# Nanobody substitutions at a helix and strand surface of an archaeal AsnC/Lrp domain

A surface that mixes nonpolar side chains, charges and backbone polar groups poses a problem of balance: a binder must cover the nonpolar parts without leaving buried polar groups unpaired. The site examined here, on an archaeal AsnC/Lrp ligand binding domain-containing protein, spanned a helical face, a loop and a strand. All structures and binding effects below, however plausible, were computed and not measured.

Target sequence: MEEMGTIRGYTIREGGVGLTALIRIKVSPGAEIGTFAGEVTGWEGVEILYEVSGEADLIALVHVDDTMALRALLDRMWMAAPTEIASTTTELVLEQY

Starting nanobody (VHH) sequence: QVQLVESGGGLVQAGGSLRLSCAASGSISSIYIMGWYRQAPGKQRELVAVILSSGGTKYADSVEGRSTISSDNAKNTVYLQLSSLKPEDTAVYYCNAKSRIGWEFSPEDDYWGQGTQVTVSS

Computed backbone of the complex, before any changes:
Amino acid sequence: MEEMGTIRGYTIREGGVGLTALIRIKVSPGAEIGTFAGEVTGWEGVEILYEVSGEADLIALVHVDDTMALRALLDRMWMAAPTEIASTTTELVLEQY
Amino acid sequence: QVQLVESGGGLVQAGGSLRLSCAASGSISSIYIMGWYRQAPGKQRELVAVILSSGGTKYADSVEGRSTISSDNAKNTVYLQLSSLKPEDTAVYYCNAKSRIGWEFSPEDDYWGQGTQVTVSS
Repeated sequence: MEEMGTIRGYTIREGGVGLTALIRIKVSPGAEIGTFAGEVTGWEGVEILYEVSGEADLIALVHVDDTMALRALLDRMWMAAPTEIASTTTELVLEQY
Repeated sequence: QVQLVESGGGLVQAGGSLRLSCAASGSISSIYIMGWYRQAPGKQRELVAVILSSGGTKYADSVEGRSTISSDNAKNTVYLQLSSLKPEDTAVYYCNAKSRIGWEFSPEDDYWGQGTQVTVSS
């Protein structure tokens, strides 16, 4: 424990303000996602939610403090739309140009 | 590769109670949400209740106050307790499990059981 009382892995501040991730969301066939999209765009940490071309996939650009916060955000998404979401895939953003 | 086995369905009188069970097996370490859905004849499948691996729960409005979802992690089993049953609760009840790999960037799929019939007589 060489940091000033910081427990490793709880806050990741190296090079910036935490983590940025893209969360790819596949929607179940025939699902209505408008309510979910409206809710998610109001959540802290969610910068924007894109509906992208192709089979109703959504991509959320998110900024969170650490991996625990990222997991909590994913859990919140699934709890909000457990019927409408078929799967999620998360990609950490390593760099923005 | 998740297998789900439902049990506990049957015929019950209105006002009665029933406990459904769903046992999960196979590649269960990646499951992060389990739940129950139901489908009545001529209707769309609807959510009944879900439980996260972390313990959070959500209920459909139609069963809130009359249902409890719970888990026994040692047995990899999720339960749905239904009480104050009404004829409108008659449906096939399906167990569902959702897997998440998260940081491995692989798609997750739903897993479904074969369903168990609940019939509520008036």

Residues are numbered sequentially along each chain, without an antibody scheme. Initially, nanobody Y32 and K98 lay against target W78, while L52 met target D75 and M79. Nanobody Y37, L47 and V50 covered the target loop at P82 and T83, and K58 hydrogen-bonded to the backbone of target M79 and A80. In CDR3, W103 touched target T67 and L70, and R100 formed a salt bridge with target D75 close to the like charge of R71.

Every substitution was in the nanobody. Each variant was made from, and compared with, the best design to that point, called the parent.

## 1. E104D

E104D in CDR3 left predicted binding about the same and was not retained. The glutamate had no persistent target contact, whereas the shorter aspartate rested against target T89 and hydrogen-bonded to the T90 backbone. These new strand contacts brought no evident advantage in this parent.

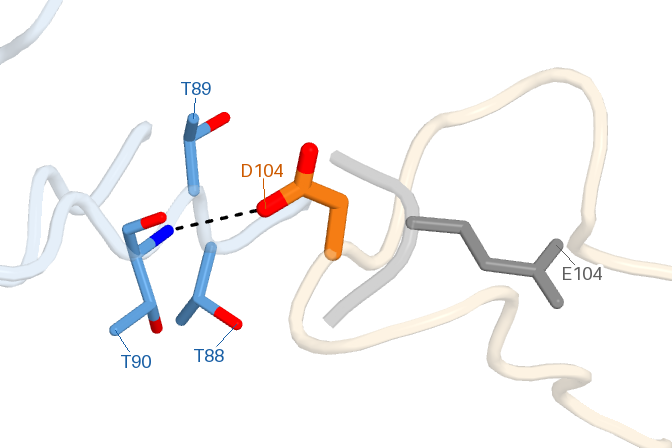
E104D beside target T88, T89 and T90, with the old binder laid onto the new pose (in close-ups, old side chain gray, new orange, target residues blue). Here and below, any dashes link polar atoms that lie close in one sampled model; a bond that most other predictions lack is treated as absent in the text.

## 2. Y32N/F105A

Y32N/F105A was predicted to weaken binding and was discarded. In the parent, Y32 of CDR1 lay against target W78, while F105 of CDR3 had no lasting contact. The variant could not be placed reliably. Losing the ring beside W78 was a plausible cause, but two aromatic side chains were removed together.

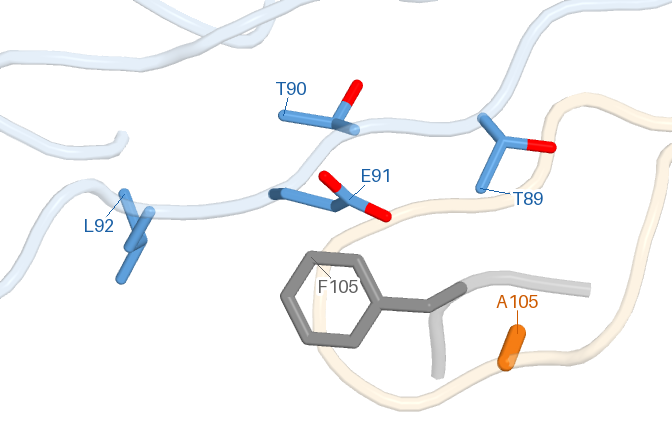
F105A near target T89, T90, E91 and L92, with the variant laid onto the earlier design's pose.

## 3. S54W

With S54W in CDR2, predicted binding was weaker, and the parent stood. The serine had made no consistent contact, and the position of the tryptophan variant on the target was uncertain. The bulky ring may have been hard to accommodate, although no contact demonstrated this.

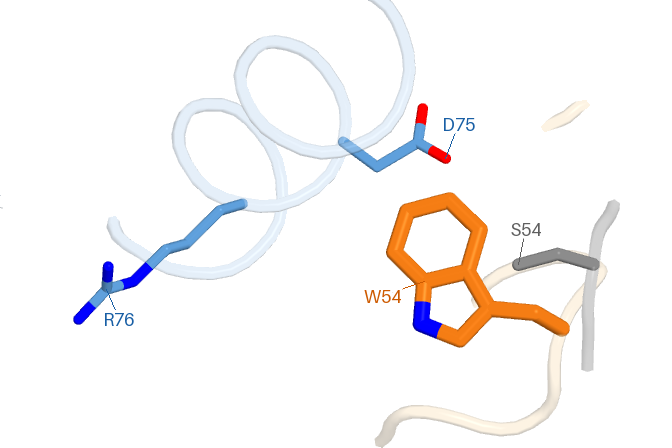
S54W near target D75 and R76.

## 4. K58D

The CDR2 substitution K58D scored below the parent and was dropped. The lysine had rested on target M79 and hydrogen-bonded to the backbone of M79 and A80, at the end of the helix. No dependable pose emerged with aspartate. Being short and negative, it probably could not replace a long hydrogen-bond donor facing backbone carbonyls.

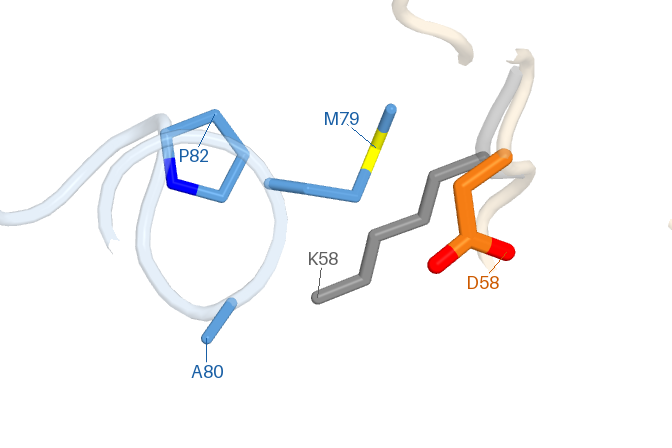
K58D near target M79, A80 and P82, with the variant laid onto the earlier design's pose.

## 5. V50L

The modelled interaction was essentially unchanged by V50L in CDR2, so valine stayed. Valine had touched target P82; leucine reached M79 as well, and nanobody K58 gained contact with P82. This nonpolar patch appeared to accept the larger side chain without rewarding it.

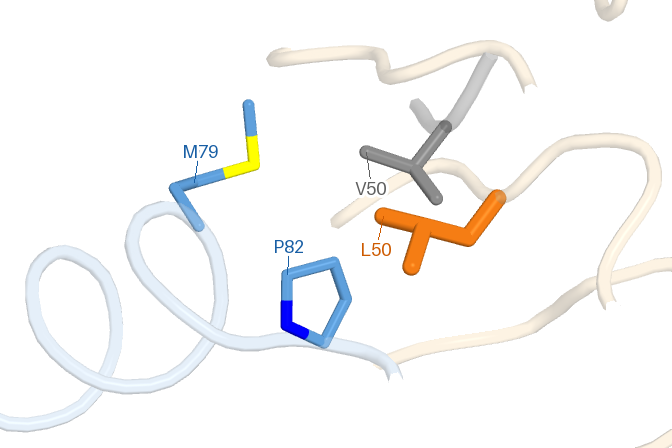
V50L beside target M79 and P82.

## 6. G56A

G56A in CDR2 scored about level with the parent and was not adopted. The glycine had only grazed target M79. The alanine variant's placement was uncertain, so the result gave little assurance that a methyl group fitted there.

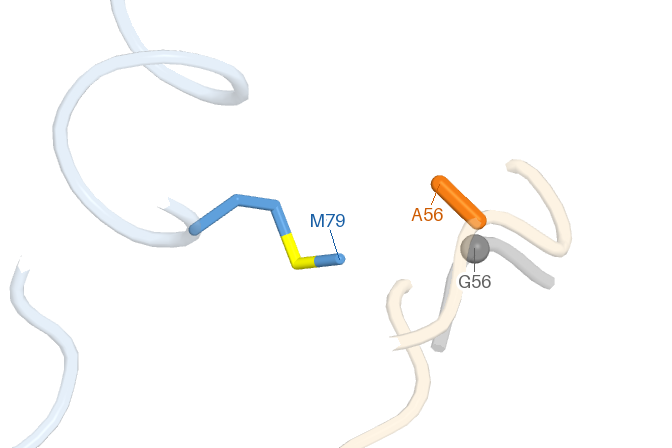
G56A near target M79.

## 7. L52S/W103F

L52S/W103F was predicted to strengthen binding and became the parent. In CDR2, serine kept the leucine's contact with target M79 but not that with D75. In CDR3, phenylalanine retained the tryptophan's contacts with target T67 and L70 and added R71 and T90. Nanobody I33 also gained contact with target W78 and M79.

The smaller ring may have fitted better between helix and strand, and removing leucine may have spared the D75 carboxylate a nonpolar neighbor. Neither substitution was tested alone.

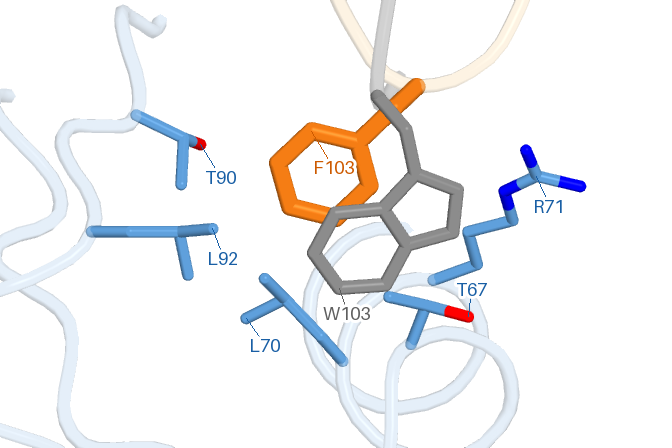
W103F among target T67, L70, R71, T90 and L92, with the old binder laid onto the new pose.

## 8. R100Y/E108Q

The modelled interaction got weaker with R100Y/E108Q, both in CDR3, and the pair was rejected. Tyrosine gave up the arginine's salt bridge to target D75 and only brushed R71. Q108 skimmed target T88, where the glutamate had made no regular contact. The nanobody also moved: its F103 lost target L70 and T90, while its F105 picked up L70. The uncompensated salt bridge loss and the displaced F103 could each have contributed.

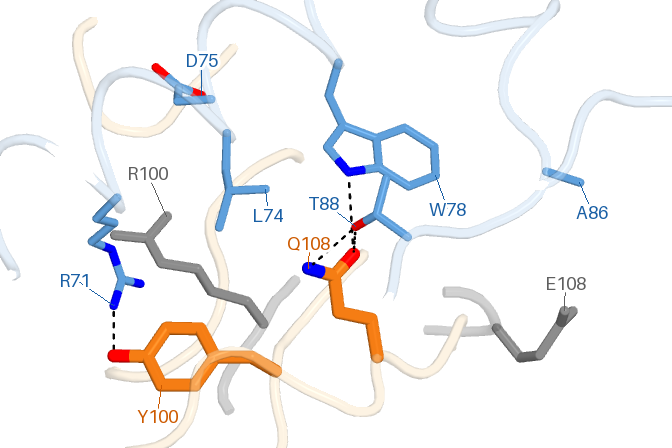
R100Y/E108Q with target R71, L74, D75, W78, A86 and T88.

## 9. V50L/F103L

V50L/F103L scored below the parent and was set aside. Leucine at position 50 met target M79 and P82, as valine did in this parent. Leucine at 103 kept target L70, R71 and T90 but exchanged T67 for L74. Because V50L had been neutral in an earlier parent, the loss of the flat ring at 103 was the likelier cause, though it was not isolated.

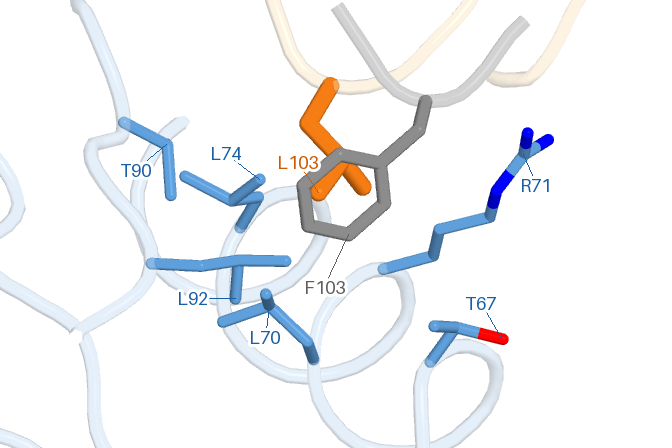
F103L among target T67, L70, R71, L74, T90 and L92.

## 10. T57S/F103W

Predicted binding was weaker for T57S/F103W, which was not kept. Position 57 in CDR2 had only marginal contact with target M79 as either residue. The restored tryptophan, however, held none of the phenylalanine's contacts with target T67, L70, R71 and T90. The nanobody repositioned, its Y37 leaving target T83 and its E108 meeting W78 and hydrogen-bonding to T88. This suggested that the larger ring did not suit the arrangement adopted with phenylalanine.

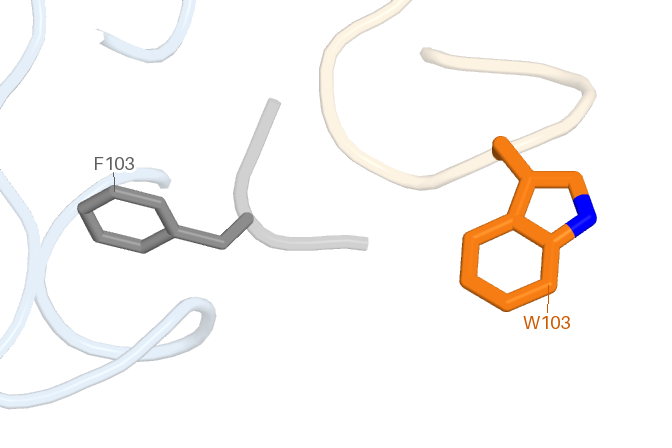
F103W with the old binder laid onto the new pose, no target residue being close enough to draw.

## 11. F103R/F105Y

F103R/F105Y made the modelled interaction much weaker and was discarded. Nanobody F103 had sat among target T67, L70, R71 and T90, and F105 against L74. No reliable pose was found for the variant. A positive charge beside target L70 and R71 would be expected to be costly, as might a hydroxyl near L74, but their effects could not be separated.

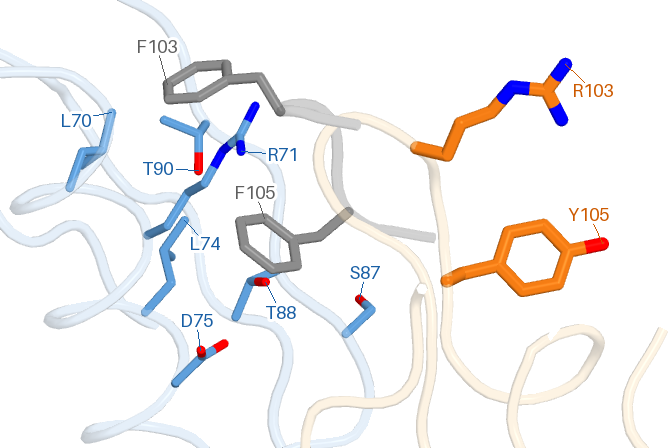
F103R/F105Y near target L70, R71, L74, D75, S87, T88 and T90, with the variant laid onto the earlier design's pose.

## 12. Y32F

With Y32F in CDR1, the modelled interaction got stronger, and the variant became the parent. Both rings lay against target D75 and W78, so the contacts did not explain the gain. The tyrosine hydroxyl may have paid a desolvation cost without a good hydrogen bond in return.

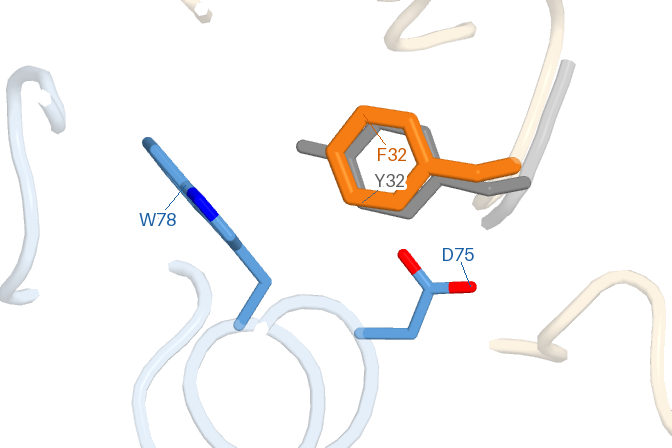
Y32F beside target D75 and W78.

## 13. E104D

E104D, made in the current parent, was predicted to strengthen binding and was carried forward. Here the glutamate already touched target T89 and hydrogen-bonded to the T90 backbone, and aspartate did likewise. Nanobody F105 gained target A86, while F32 lost D75. The shorter side chain may have seated CDR3 more closely along the strand. The contrast with variant 1 indicated that its effect depended on the surrounding sequence.

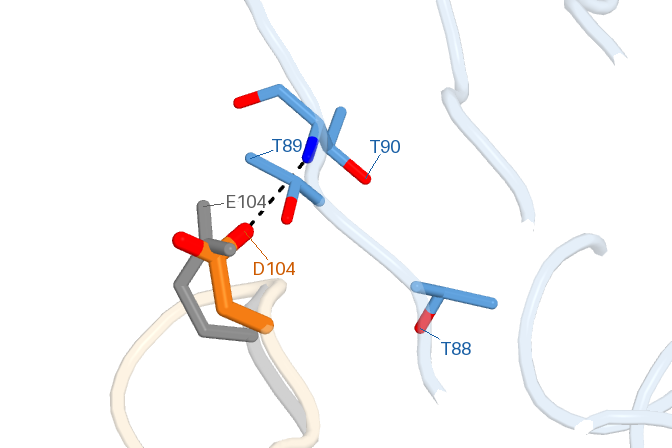
E104D beside target T88, T89 and T90.

## 14. I33M/R100W

I33M/R100W scored above the parent and replaced it. In CDR1, isoleucine had been touching target M79, whereas the longer, flexible methionine reached W78, M79 and P82. In CDR3, tryptophan lay across target R71, L74 and W78 and hydrogen-bonded to D75. Nanobody L47 took over target T83 from Y37, and K58 gained P82.

Tryptophan forfeited the arginine's salt bridge but removed the like charge near R71. Unlike the tyrosine of variant 8, it also covered nonpolar surface and kept a polar link to D75. Both substitutions broadened contact, and the gain could not be assigned to either alone.

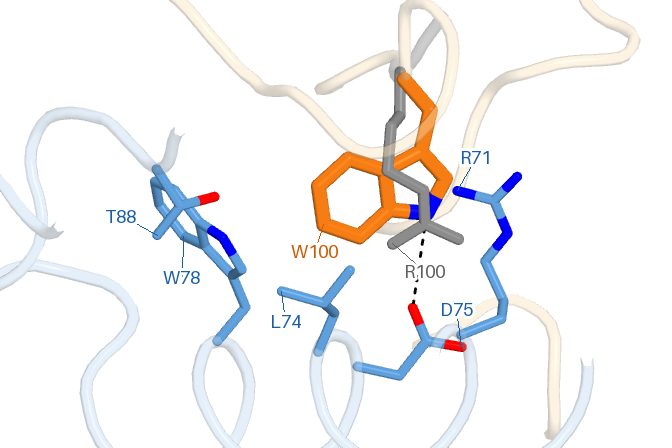
R100W against target R71, L74, D75, W78 and T88.

## 15. F32Y/K98L

Predicted binding was far weaker with F32Y/K98L, and the parent was retained. Nanobody F32 and, in CDR3, K98 had both flanked target W78; the variant could not be positioned with confidence. Restoring the hydroxyl reversed an earlier favorable step, and leucine lacked the reach and charge with which lysine can engage an aromatic ring. Either or both may have been responsible.

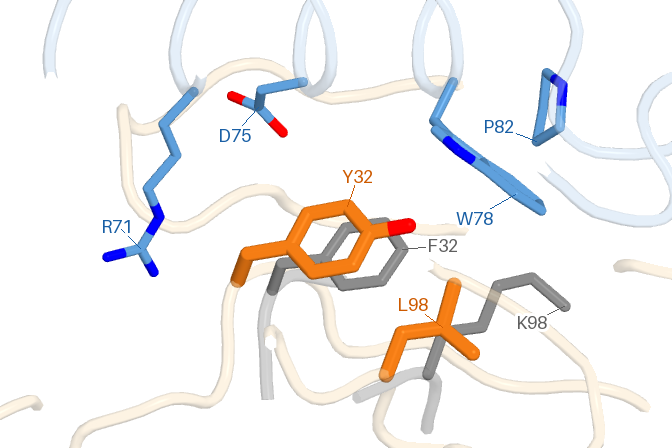
F32Y/K98L near target R71, D75, W78 and P82.

## 16. F32H

F32H was predicted to weaken binding and was not adopted. Histidine left target W78 to contact R71 and D75, hydrogen-bonding to the latter. Nanobody W100 lost target R71 and L74, and L47 lost T83. The new hydrogen bond apparently did not repay the lost packing.

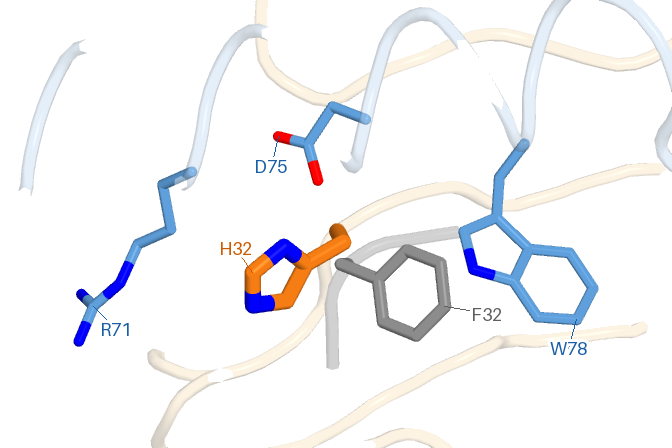
F32H with target R71, D75 and W78.

## 17. P107Y

The CDR3 variant P107Y scored below the parent and was dropped. Proline had lightly touched target A86 and S87, and tyrosine merely grazed T88. The larger changes lay elsewhere: nanobody G102 lost its backbone hydrogen bond to target R71, and F103 lost T67 and L70, while F105 moved onto all three. Proline's restricted backbone may have been holding the loop in shape.

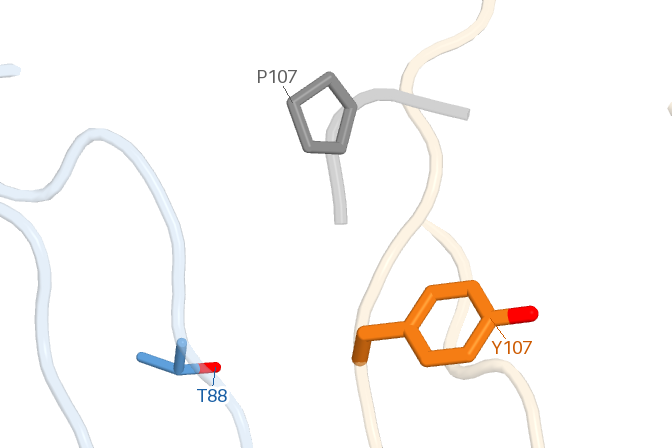
P107Y near target T88, with the old binder laid onto the new pose.

## 18. G56S

G56S in CDR2 made no appreciable difference to predicted binding, and glycine stayed. Both residues sat at the fringe of target M79, consistent with a peripheral position.

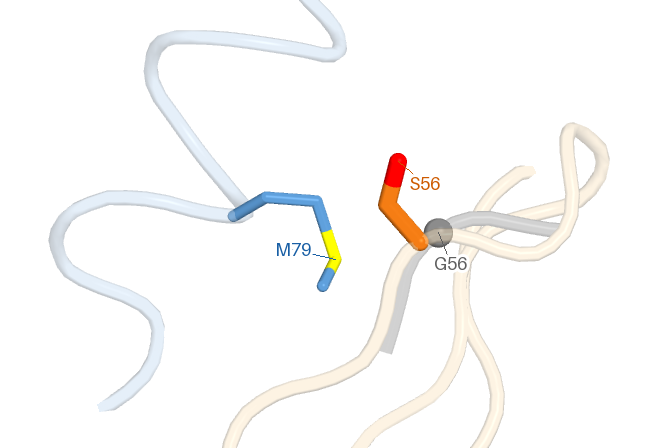
G56S near target M79.

## Final design and target preferences

Variant 14 was the best design overall. It carried Y32F, I33M, L52S, R100W, W103F and E104D, scored far above the starting nanobody, and had a confidently modelled interface.

Final sequence: QVQLVESGGGLVQAGGSLRLSCAASGSISSIFMMGWYRQAPGKQRELVAVISSSGGTKYADSVEGRSTISSDNAKNTVYLQLSSLKPEDTAVYYCNAKSWIGFDFSPEDDYWGQGTQVTVSS

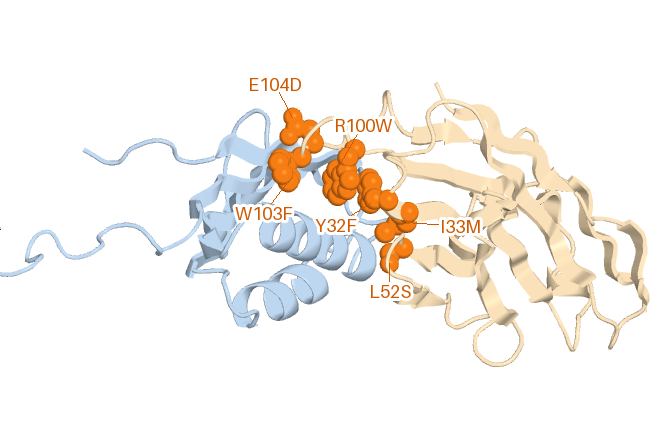
The whole final complex, with the target pale blue, the binder pale orange and the side chains that differ from the start as orange spheres.

The predictions favored nonpolar coverage of the target's helical face, centered on W78 and M79. Nanobody F32, M33, K98, W100 and F105 surrounded W78, while V50 and a small S52 met M79 and L47 met T83. Phenylalanine was preferred to tyrosine or histidine at 32. At 100, the favored design had a large ring that could also hydrogen-bond to target D75. At 103, phenylalanine bridged helix and strand, and variants carrying leucine, tryptophan or arginine there fared worse, although each included another substitution.

The favored polar contacts were largely with target backbone: from a long, positive K58 to A80, from a short, acidic D104 to T90, and from the backbones of F103 and F105 to T90 and T88. The predictions argued against an acid at 58, tryptophan at 54, tyrosine in place of P107, and changes that stripped side chains away from target W78. A new contact was not sufficient in itself, especially when it came at the expense of existing packing.